The target was the GAIN-B domain of rat adhesion G protein-coupled receptor L3.

Target sequence: DIVRENTDNIQLEVARLSTEGNLEDLKFPENTGHGSTIQLSANTLKQNGRNGEIRVAFVLYNNLGPYLSTENASMKLGTEAMSTNHSVIVNSPVITAAINKEFSNKVYLADPVVFTVKHIKQSEENFNPNCSFWSYSKRTMTGYWSTQGCRLLTTNKTHTTCSCNHLTNFAVLMAHVEVK

Starting binder, a minibinder of 76 residues: MKKKKRSSFAAQKGFEFITEIANIKLNKKGISKKDKKKLIKGIKAFIKELEEDPDIDKIQAYLMFLLKELLKYLLS

Backbone model:
Amino acid sequence: DIVRENTDNIQLEVARLSTEGNLEDLKFPENTGHGSTIQLSANTLKQNGRNGEIRVAFVLYNNLGPYLSTENASMKLGTEAMSTNHSVIVNSPVITAAINKEFSNKVYLADPVVFTVKHIKQSEENFNPNCSFWSYSKRTMTGYWSTQGCRLLTTNKTHTTCSCNHLTNFAVLMAHVEVK
Amino acid sequence: MKKKKRSSFAAQKGFEFITEIANIKLNKKGISKKDKKKLIKGIKAFIKELEEDPDIDKIQAYLMFLLKELLKYLLS
């Protein structure tokens, strides 16, 4: 069973799949042209099955990212970013995957989750992409963007592809310098 | 400082509610009526808190909008 909900602000897909037959990698959304996507491997789906099935939820928040604070983001800065005055922006939608109602660290990932996001601002003023996730501490009641467990696979002027070893709410953060 | 903690908390609550809405829609016959009612009550209470706060920020307002939009599908 698959349930989809799409608006200008949010895209949502939930699926219940059998793990007892042949499974393919699962990609959301299936229309991948110039948009953002997230993919789970068939191996990951099979290893998280319960009673011969798995339940997956995907969410793409088209406009949420720029509203989330970049304060205390754990950016990995390249040499050029370290030597410039810059700010940090969330330069992508937020994209999310969850398996069997569980967030991130209770799910075994046989293969890393792979996501590709379309940049919001596509100019040379934005550089040093960082594959990030929203990390929230209930103890301190604070959230921040972390890169732990994520790495950059590819990037170009329009899209960035990342690999992460856990499921959560992902985005790509970038350094930003205003053109003089 | 307290406003930034409230903003982070609201963002986290928004993520949790939206994910739970997704899971309920998938589990038509597998979710108890009690659990669905509890979720709806929680979402409505959160929205009411935001509506009554004269000092909400942009992320709180945006999450309230998203949750209102999604709540109608949960109730259908």
């Amino acid at each position: 069973d698959i349930v989809r909900e799409n608006t200008d602000n949010i895209q949502l897909e939930v699926a219940r799949l059998s793990t007892e037959g042949n499974l393919e990698d699962l990609k959301f959304p299936e229309n991948t042209g110039h948009g953002s996507t997230i993919q789970l491997s068939a191996n990951t789906l099979k290893q998280n099955g319960r009673n011969g099935e798995i339940r997956v939820a995907f969410v793409l928040y088209n406009n949420l990212g720029p509203y989330l604070s970049t304060e205390n983001a754990s950016m990995k800065l390249g040499t050029e970013a370290m030597s410039t005055n810059h700010s940090v922006i969330v330069n992508s939608p937020v994209i999310t995957a969850a398996i069997n109602k569980e967030f991130s660290n209770k799910v075994y990932l046989a293969d890393p989750v792979v996501f590709t996001v379309k940049h919001i601002k596509q100019s040379e003023e934005n550089f040093n992409p960082n594959c990030s996730f929203w990390s929230y501490s209930k103890r301190t009641m604070t959230g921040y963007w972390s890169t732990q467990g994520c790495r950059l696979l590819t990037t170009n002027k329009t899209h960035t592809t990342c690999s992460c070893n856990h499921l959560t709410n992902f985005a790509v953060l970038m350094a930003h310098v205003e053109v003089k | 400082m307290k406003k930034k903690k409230r903003s982070s908390f609201a963002a986290q609550k928004g993520f949790e509610f939206i994910t739970e809405i997704a899971n309920i829609k998938l589990n038509k016959k597998g979710i108890s009526k009690k659990d669905k009612k509890k979720l709806i009550k929680g979402i409505k209470a959160f929205i009411k808190e935001l509506e009554e706060d004269p000092d909400i920020d942009k992320i709180q307002a945006y999450l309230m909008f998203l949750l209102k939009e999604l709540l109608k599908y949960l109730l259908s």

Every structure here was computed rather than measured, as was every verdict on whether a change strengthened binding, weakened it or left it alone.

We began with S8T+T19N, a mutant to drop, since it was predicted to bind far worse than the starting design. In the binder's first helix, S8 had rested against the target's Y136 and T142 and hydrogen-bonded to the backbone of G143, while T19 had met the target's F103. Perhaps branched threonine crowded the first spot, or asparagine suited the aromatic ring poorly. The mutant could not be placed reliably on the target, so we could not tell.

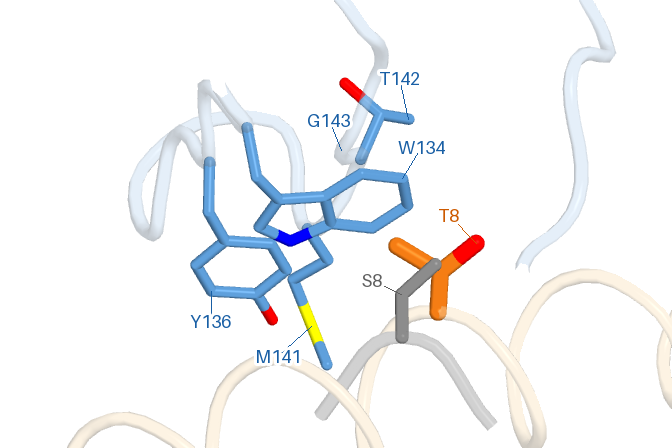
S8T beside the target's Y136, T142 and G143, with the old side chain gray, the new one orange and target residues blue. These views use one predicted model apiece and draw its polar contacts as dashes; some don't hold up in repeat predictions, and the text doesn't count them.

Next came Y62F+Y73N, in the third helix, and its predicted binding was equivalent to that of the starting design. F62 gave up tyrosine's hydrogen bond to the target's N9 but still lay against N9, N63, L64 and Y67. The binder's N73 kept the hydrogen bond to the target's E5. Apparently the hydroxyl at 62 and the ring at 73 were both dispensable.

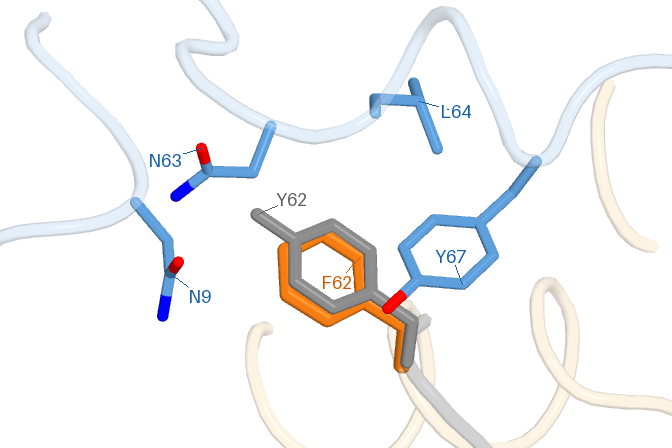
Y62F with the target's N9, N63, L64 and Y67.

The S8K+L63F changes seemed to do nothing for predicted binding. K8 preserved the bond to the backbone of the target's G143 and traded Y136 for W134, so a long, flexible side chain could be accommodated there. F63 made firmer contact with the target's L64 than leucine had, with no overall benefit.

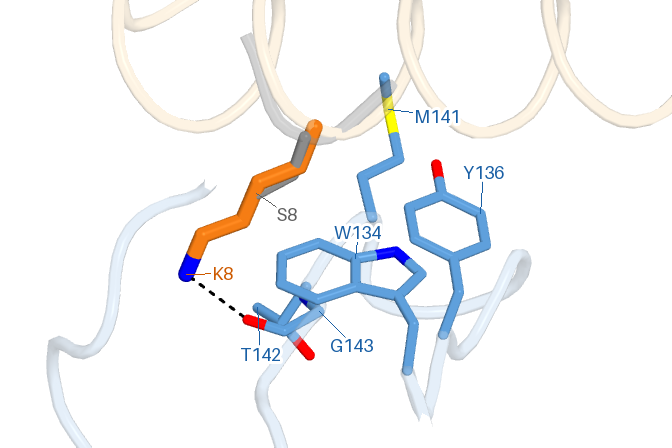
S8K with the target's W134, Y136, T142 and G143.

After K25A+L66A, computed affinity was level with the starting design, still the best so far. The binder's K25 had leaned on the target's V3, and its L66 on N9; the alanines only grazed V14 and I10, respectively. Meanwhile the binder's Y62 shifted its hydrogen bonding to the target's backbone. Neither long side chain looked essential.

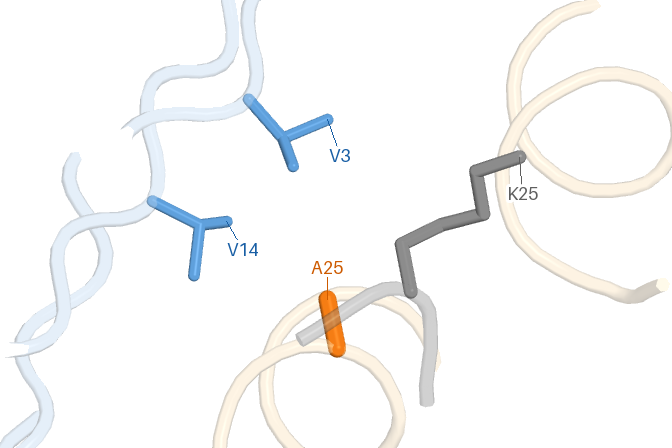
K25A near the target's V3 and V14.

The K58E+Y62F mutant was expected to bind more weakly than the starting design, and it yielded no trustworthy bound structure. We had already seen Y62F tolerated in another pair, so suspicion fell on K58E, though it was never tested alone. The binder's lysine had lain against the target's Y67, and a shorter, negatively charged side chain may have been a poor partner for that ring.

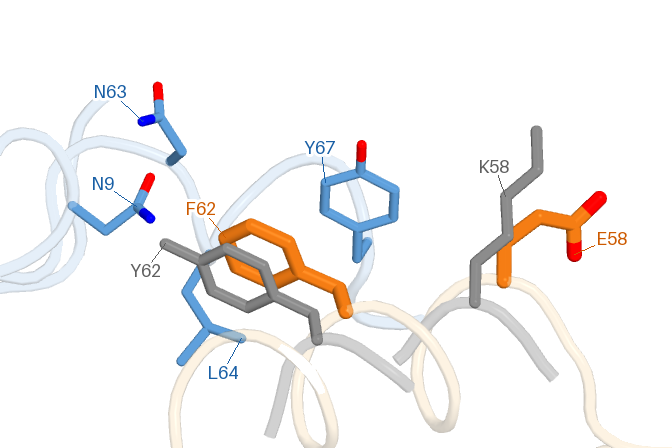
Y62F and K58E with the target's N9, N63, L64 and Y67.

N23F+I59N was a keeper, predicted to bind far better, and it became the best design so far. In the first helix, N23 had touched only the target's K101. Phenylalanine instead settled among the target's strands, against R55, V56, A57, A98, I99 and N100. In the third helix, the change from isoleucine to asparagine surrendered the target's L64 and L68 and retained Y67. Burying a ring against a largely nonpolar patch was the likelier source of the gain, but the two changes arrived together.

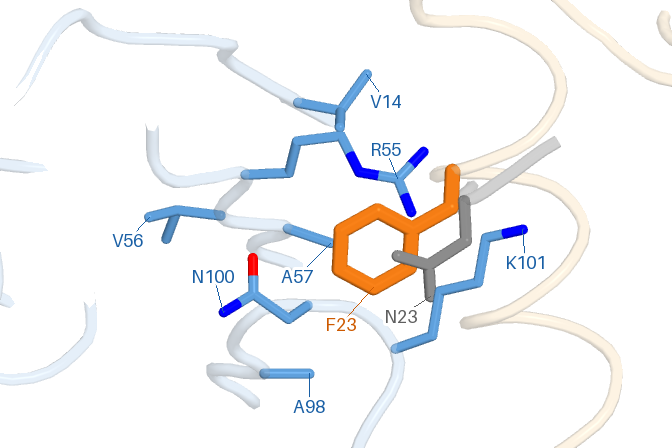
N23F with the target's R55, V56, A57, A98, N100 and K101.

Set against that design, G14L+L26D came out better in the prediction, and we carried both changes forward. Glycine, with no side chain, had scarcely reached the target's Y61, whereas the binder's new leucine covered Y61 and L64. Leucine also favors a helix more than glycine does. At binder position 26, leucine had lain across the target's V14, A15, R16 and R55, and aspartate now formed salt bridges with the two arginines. Either the added nonpolar contact or the charge pairing could have helped.

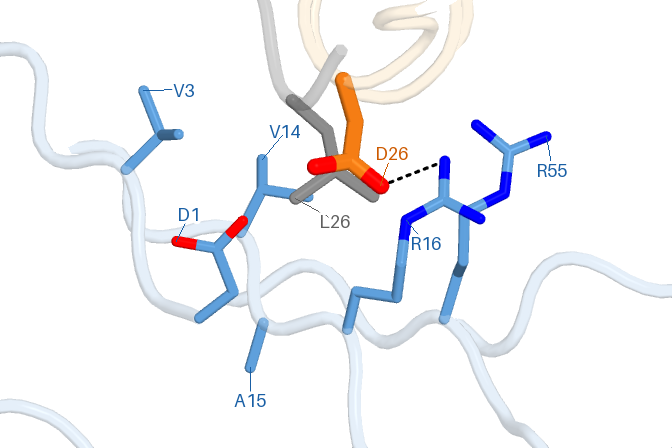
L26D with the target's V14, A15, R16 and R55.

K5T+E16K appeared to leave predicted binding where it was. Near the start of the first helix, K5 had contacted the target's T142, and threonine met neighboring M141 instead. The binder's E16 had only brushed the target's K138, and lysine found no lasting partner, which may be why reversing the charge mattered so little.

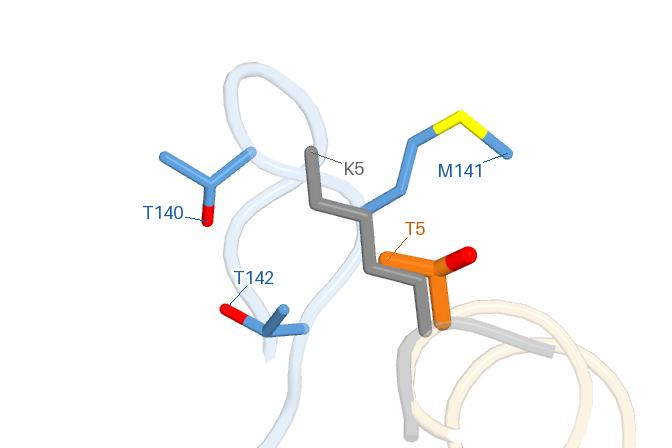
K5T beside the target's T140, M141 and T142.

With L63W+L66M, the model showed a large loss of affinity relative to the best design so far. Like the leucine before it, W63 hardly engaged the target, skimming L64 and Y67. M66 kept the target's N9 and added I10, while the binder's E69 lost a hydrogen bond to N9. Those small shifts did not explain so large a drop. Bulky tryptophan might have disturbed the binder's own helix packing, but that was a guess.

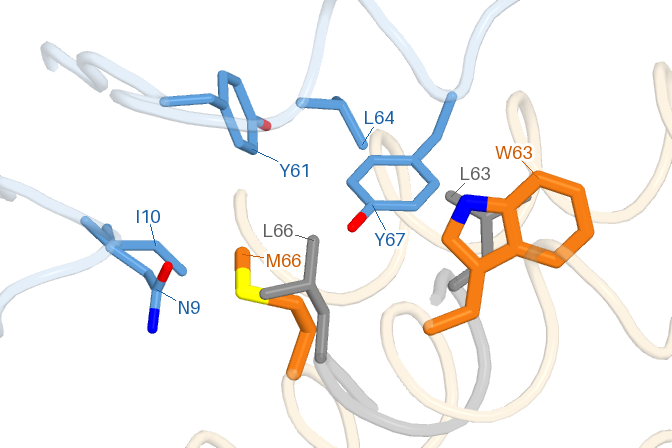
L66M and L63W with the target's N9, I10, L64 and Y67.

E16K+F65M would presumably bind on par with the best design so far. Once again the binder's K16 had no stable partner. In the third helix, F65 had made only glancing contact with the target's N9, and methionine let even that go. Both positions seemed peripheral to the interface.

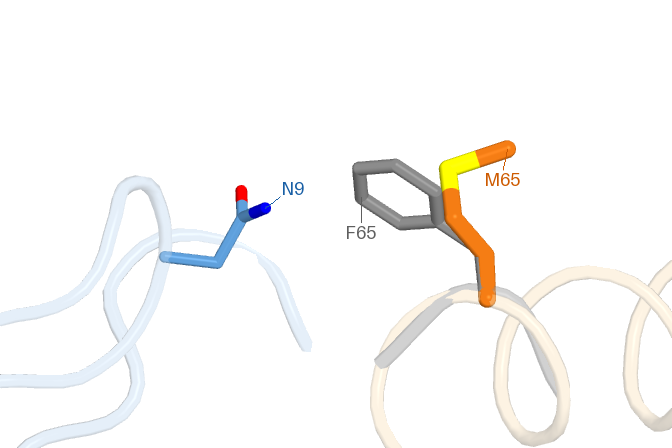
F65M near the target's N9.

A11I+F23Y was predicted to bind worse, and we dropped it. I11 pressed more closely on the target's L68 and W134 than alanine had. Y23, however, left the patch that phenylalanine had occupied, losing the target's V14, V56, A57, A98, I99 and N100, along with a backbone hydrogen bond to R55. It still touched R55, but now bonded to the backbone of K101. A hydroxyl is costly to bury without a partner, which could explain the move, although A11I may have shared the blame.

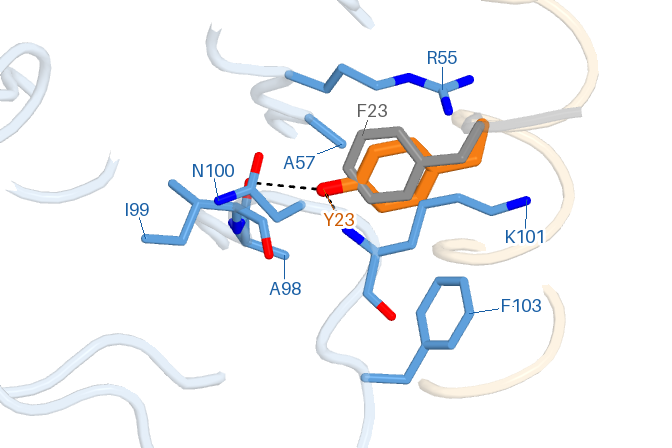
F23Y with the target's R55, A57, A98, I99, N100 and K101.

For K4Y+D26S, the computed comparison with the best design so far was a tie. Y4 exchanged lysine's salt bridge to the target's E71 for contact with S69, E71 and T142, plus hydrogen bonds to N72 and the G143 backbone. S26 lost the salt bridges to the target's arginines but hydrogen-bonded to R55, and the binder's K25 paired with the target's E5. New polar contacts may have made up for the old ones.

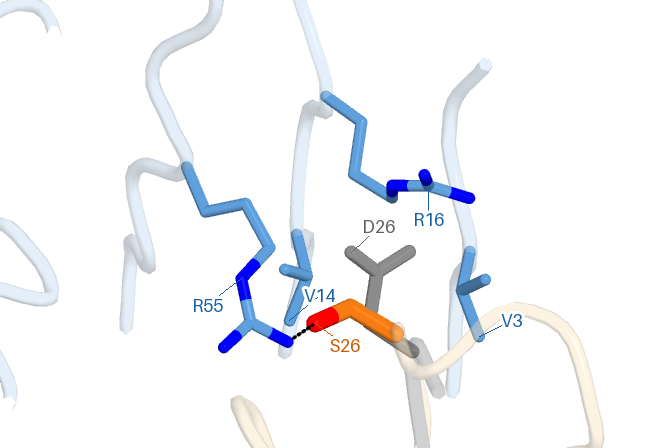
D26S with the target's V14, R16 and R55.

K4N+K58M seemed neither to help nor to hurt in the model. N4 replaced the salt bridge to the target's E71 with a hydrogen bond. M58 lay against the target's Y67, which lysine only grazed in the best design so far, and the binder's D26 lost its salt bridge to R55. A positive charge did not appear necessary at either 4 or 58.

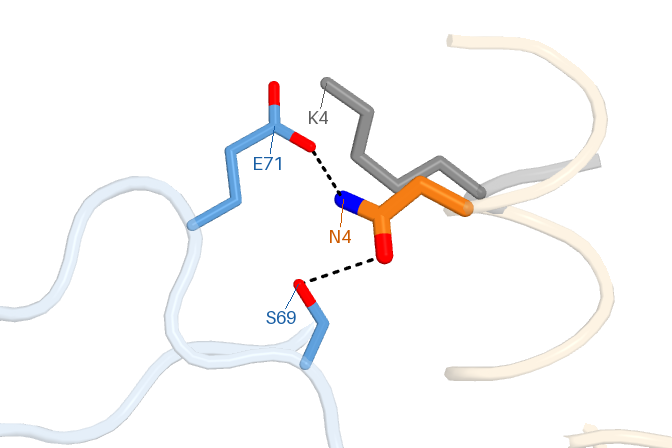
K4N beside the target's S69 and E71.

After A22Y+N59M, predicted affinity fell below that of the best design so far. Both new side chains touched more of the target: Y22 added V14 to alanine's contact with L12, and M59 reached beyond Y67 to L68 and W134. But along the first helix, the binder's L14, F15 and I18 lost contact with the target's L64, V94 and I10, respectively. One or both larger residues may have propped that helix away from the surface.

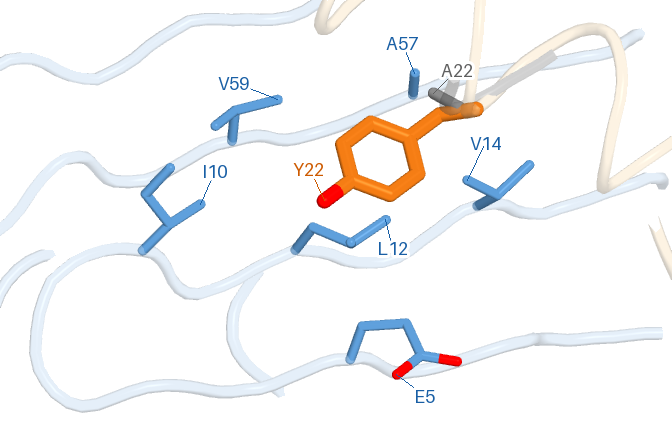
A22Y with the target's I10, L12, V14, A57 and V59.

The K5Q+Y73I mutant was expected to bind more strongly, and it took over as the best design so far. Where lysine had touched the target's T142, Q5 lay against M141 and hydrogen-bonded to the backbone of T140. Threonine had also reached M141, without that bond and without a gain. In the third helix, I73 kept tyrosine's contact with the target's E5 and added T7. The binder's K25 also formed a salt bridge with E5. Any of these might have contributed, and neither change was isolated.

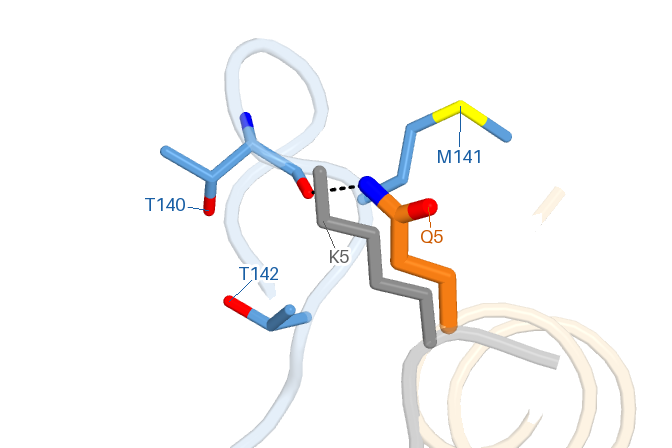
K5Q with the target's T140, M141 and T142.

S7K+L70M brought no predicted gain or loss. The binder's S7 had been at the fringe of the target's Y67, and lysine made no persistent contact. M70 covered the target's I10 just as leucine had, so one nonpolar side chain seemed able to stand in for the other.

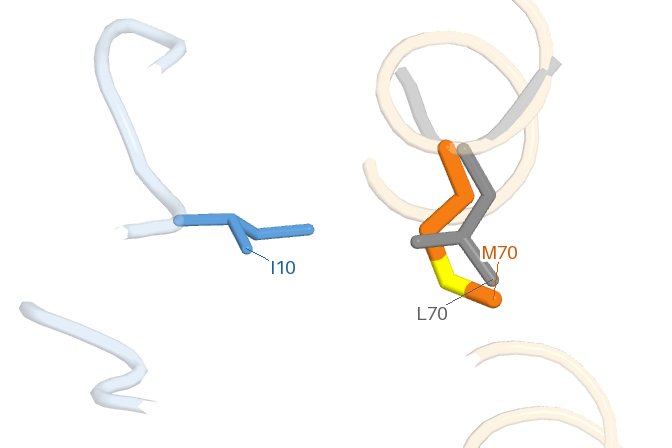
L70M next to the target's I10.

N27Y+K28R was computed to be equivalent to the best design so far. Both positions sat in the loop after the binder's first helix. Y27 lost asparagine's faint contact with the target's R16, and R28 just reached D1 and V3, where lysine had held nothing. This loop probably lay too far out to contribute much.

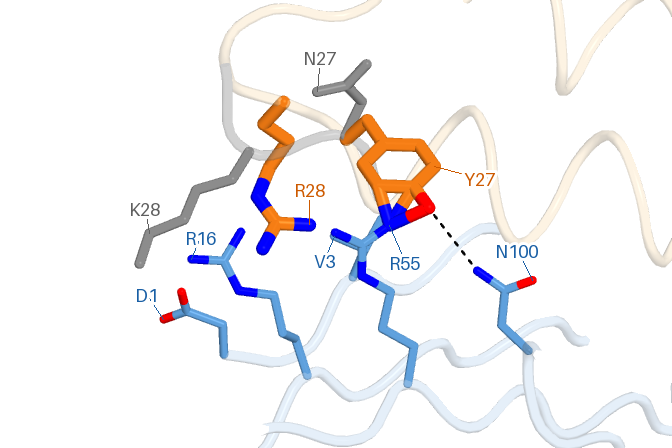
K28R and N27Y near the target's D1, V3, R16 and R55.

M1Q+K4Y appeared to make no difference to modelled binding. Glutamine at the binder's tip gave up methionine's contact with the target's M141, and Y4 stayed against the target's E71 without the salt bridge. Once more, that charge pair looked optional.

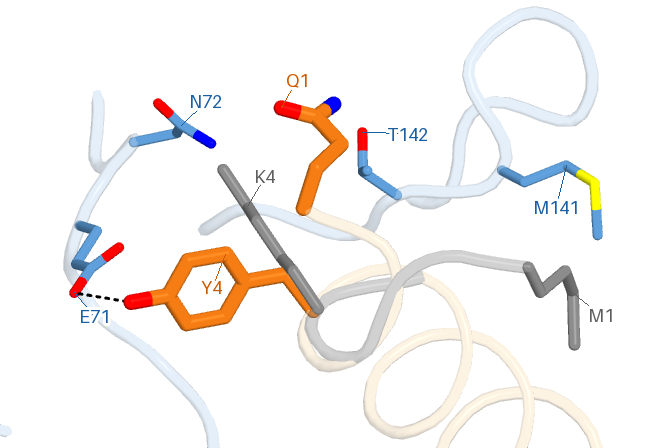
K4Y and M1Q with the target's E71, N72, M141 and T142.

The best design overall thus carried K5Q+G14L+N23F+L26D+I59N+Y73I. It was predicted to bind far better than the starting design, and its interface was modelled with confidence.

Final sequence: MKKKQRSSFAAQKLFEFITEIAFIKDNKKGISKKDKKKLIKGIKAFIKELEEDPDIDKNQAYLMFLLKELLKILLS

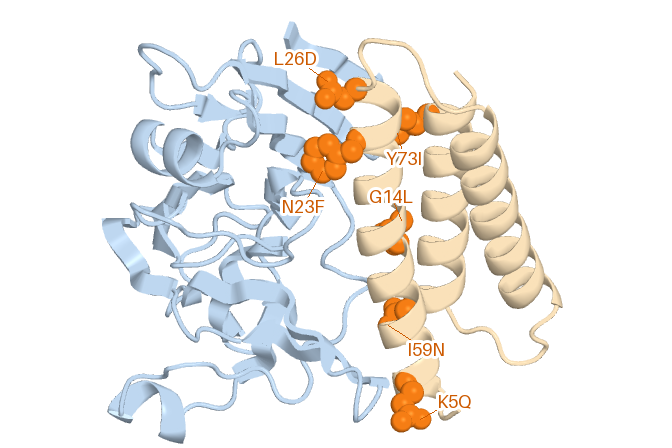
The final complex, with the target pale blue, the binder pale orange and the side chains that differ from the start as orange spheres.

So what did this target want? With the caution that changes always came in pairs, the predictions favored a first helix with a nonpolar face. The binder's L14, F15 and I18 gathered around the target's Y61, small A22 sat against L12, and phenylalanine at 23, part of the largest gain, covered the patch around A57 and I99. In the third helix they favored an aromatic ring at 62 against the target's L64 and Y67, asparagine at 59, leucine or methionine at 70 against I10, and isoleucine at 73 beside E5 and T7.

Toward the edges, they favored polar side chains: glutamine at binder position 5 for the target's T140 backbone, serine or lysine at 8 for the G143 backbone, and aspartate or serine at 26 near R55. Binder positions 1, 4, 7, 16, 27, 28 and 65 tolerated the substitutions tried. The combinations to avoid, by these predictions, were S8T+T19N, K58E+Y62F, L63W+L66M, A11I+F23Y and A22Y+N59M. Extra bulk was not reliably rewarded, especially when it came with the loss of contacts the first helix already made.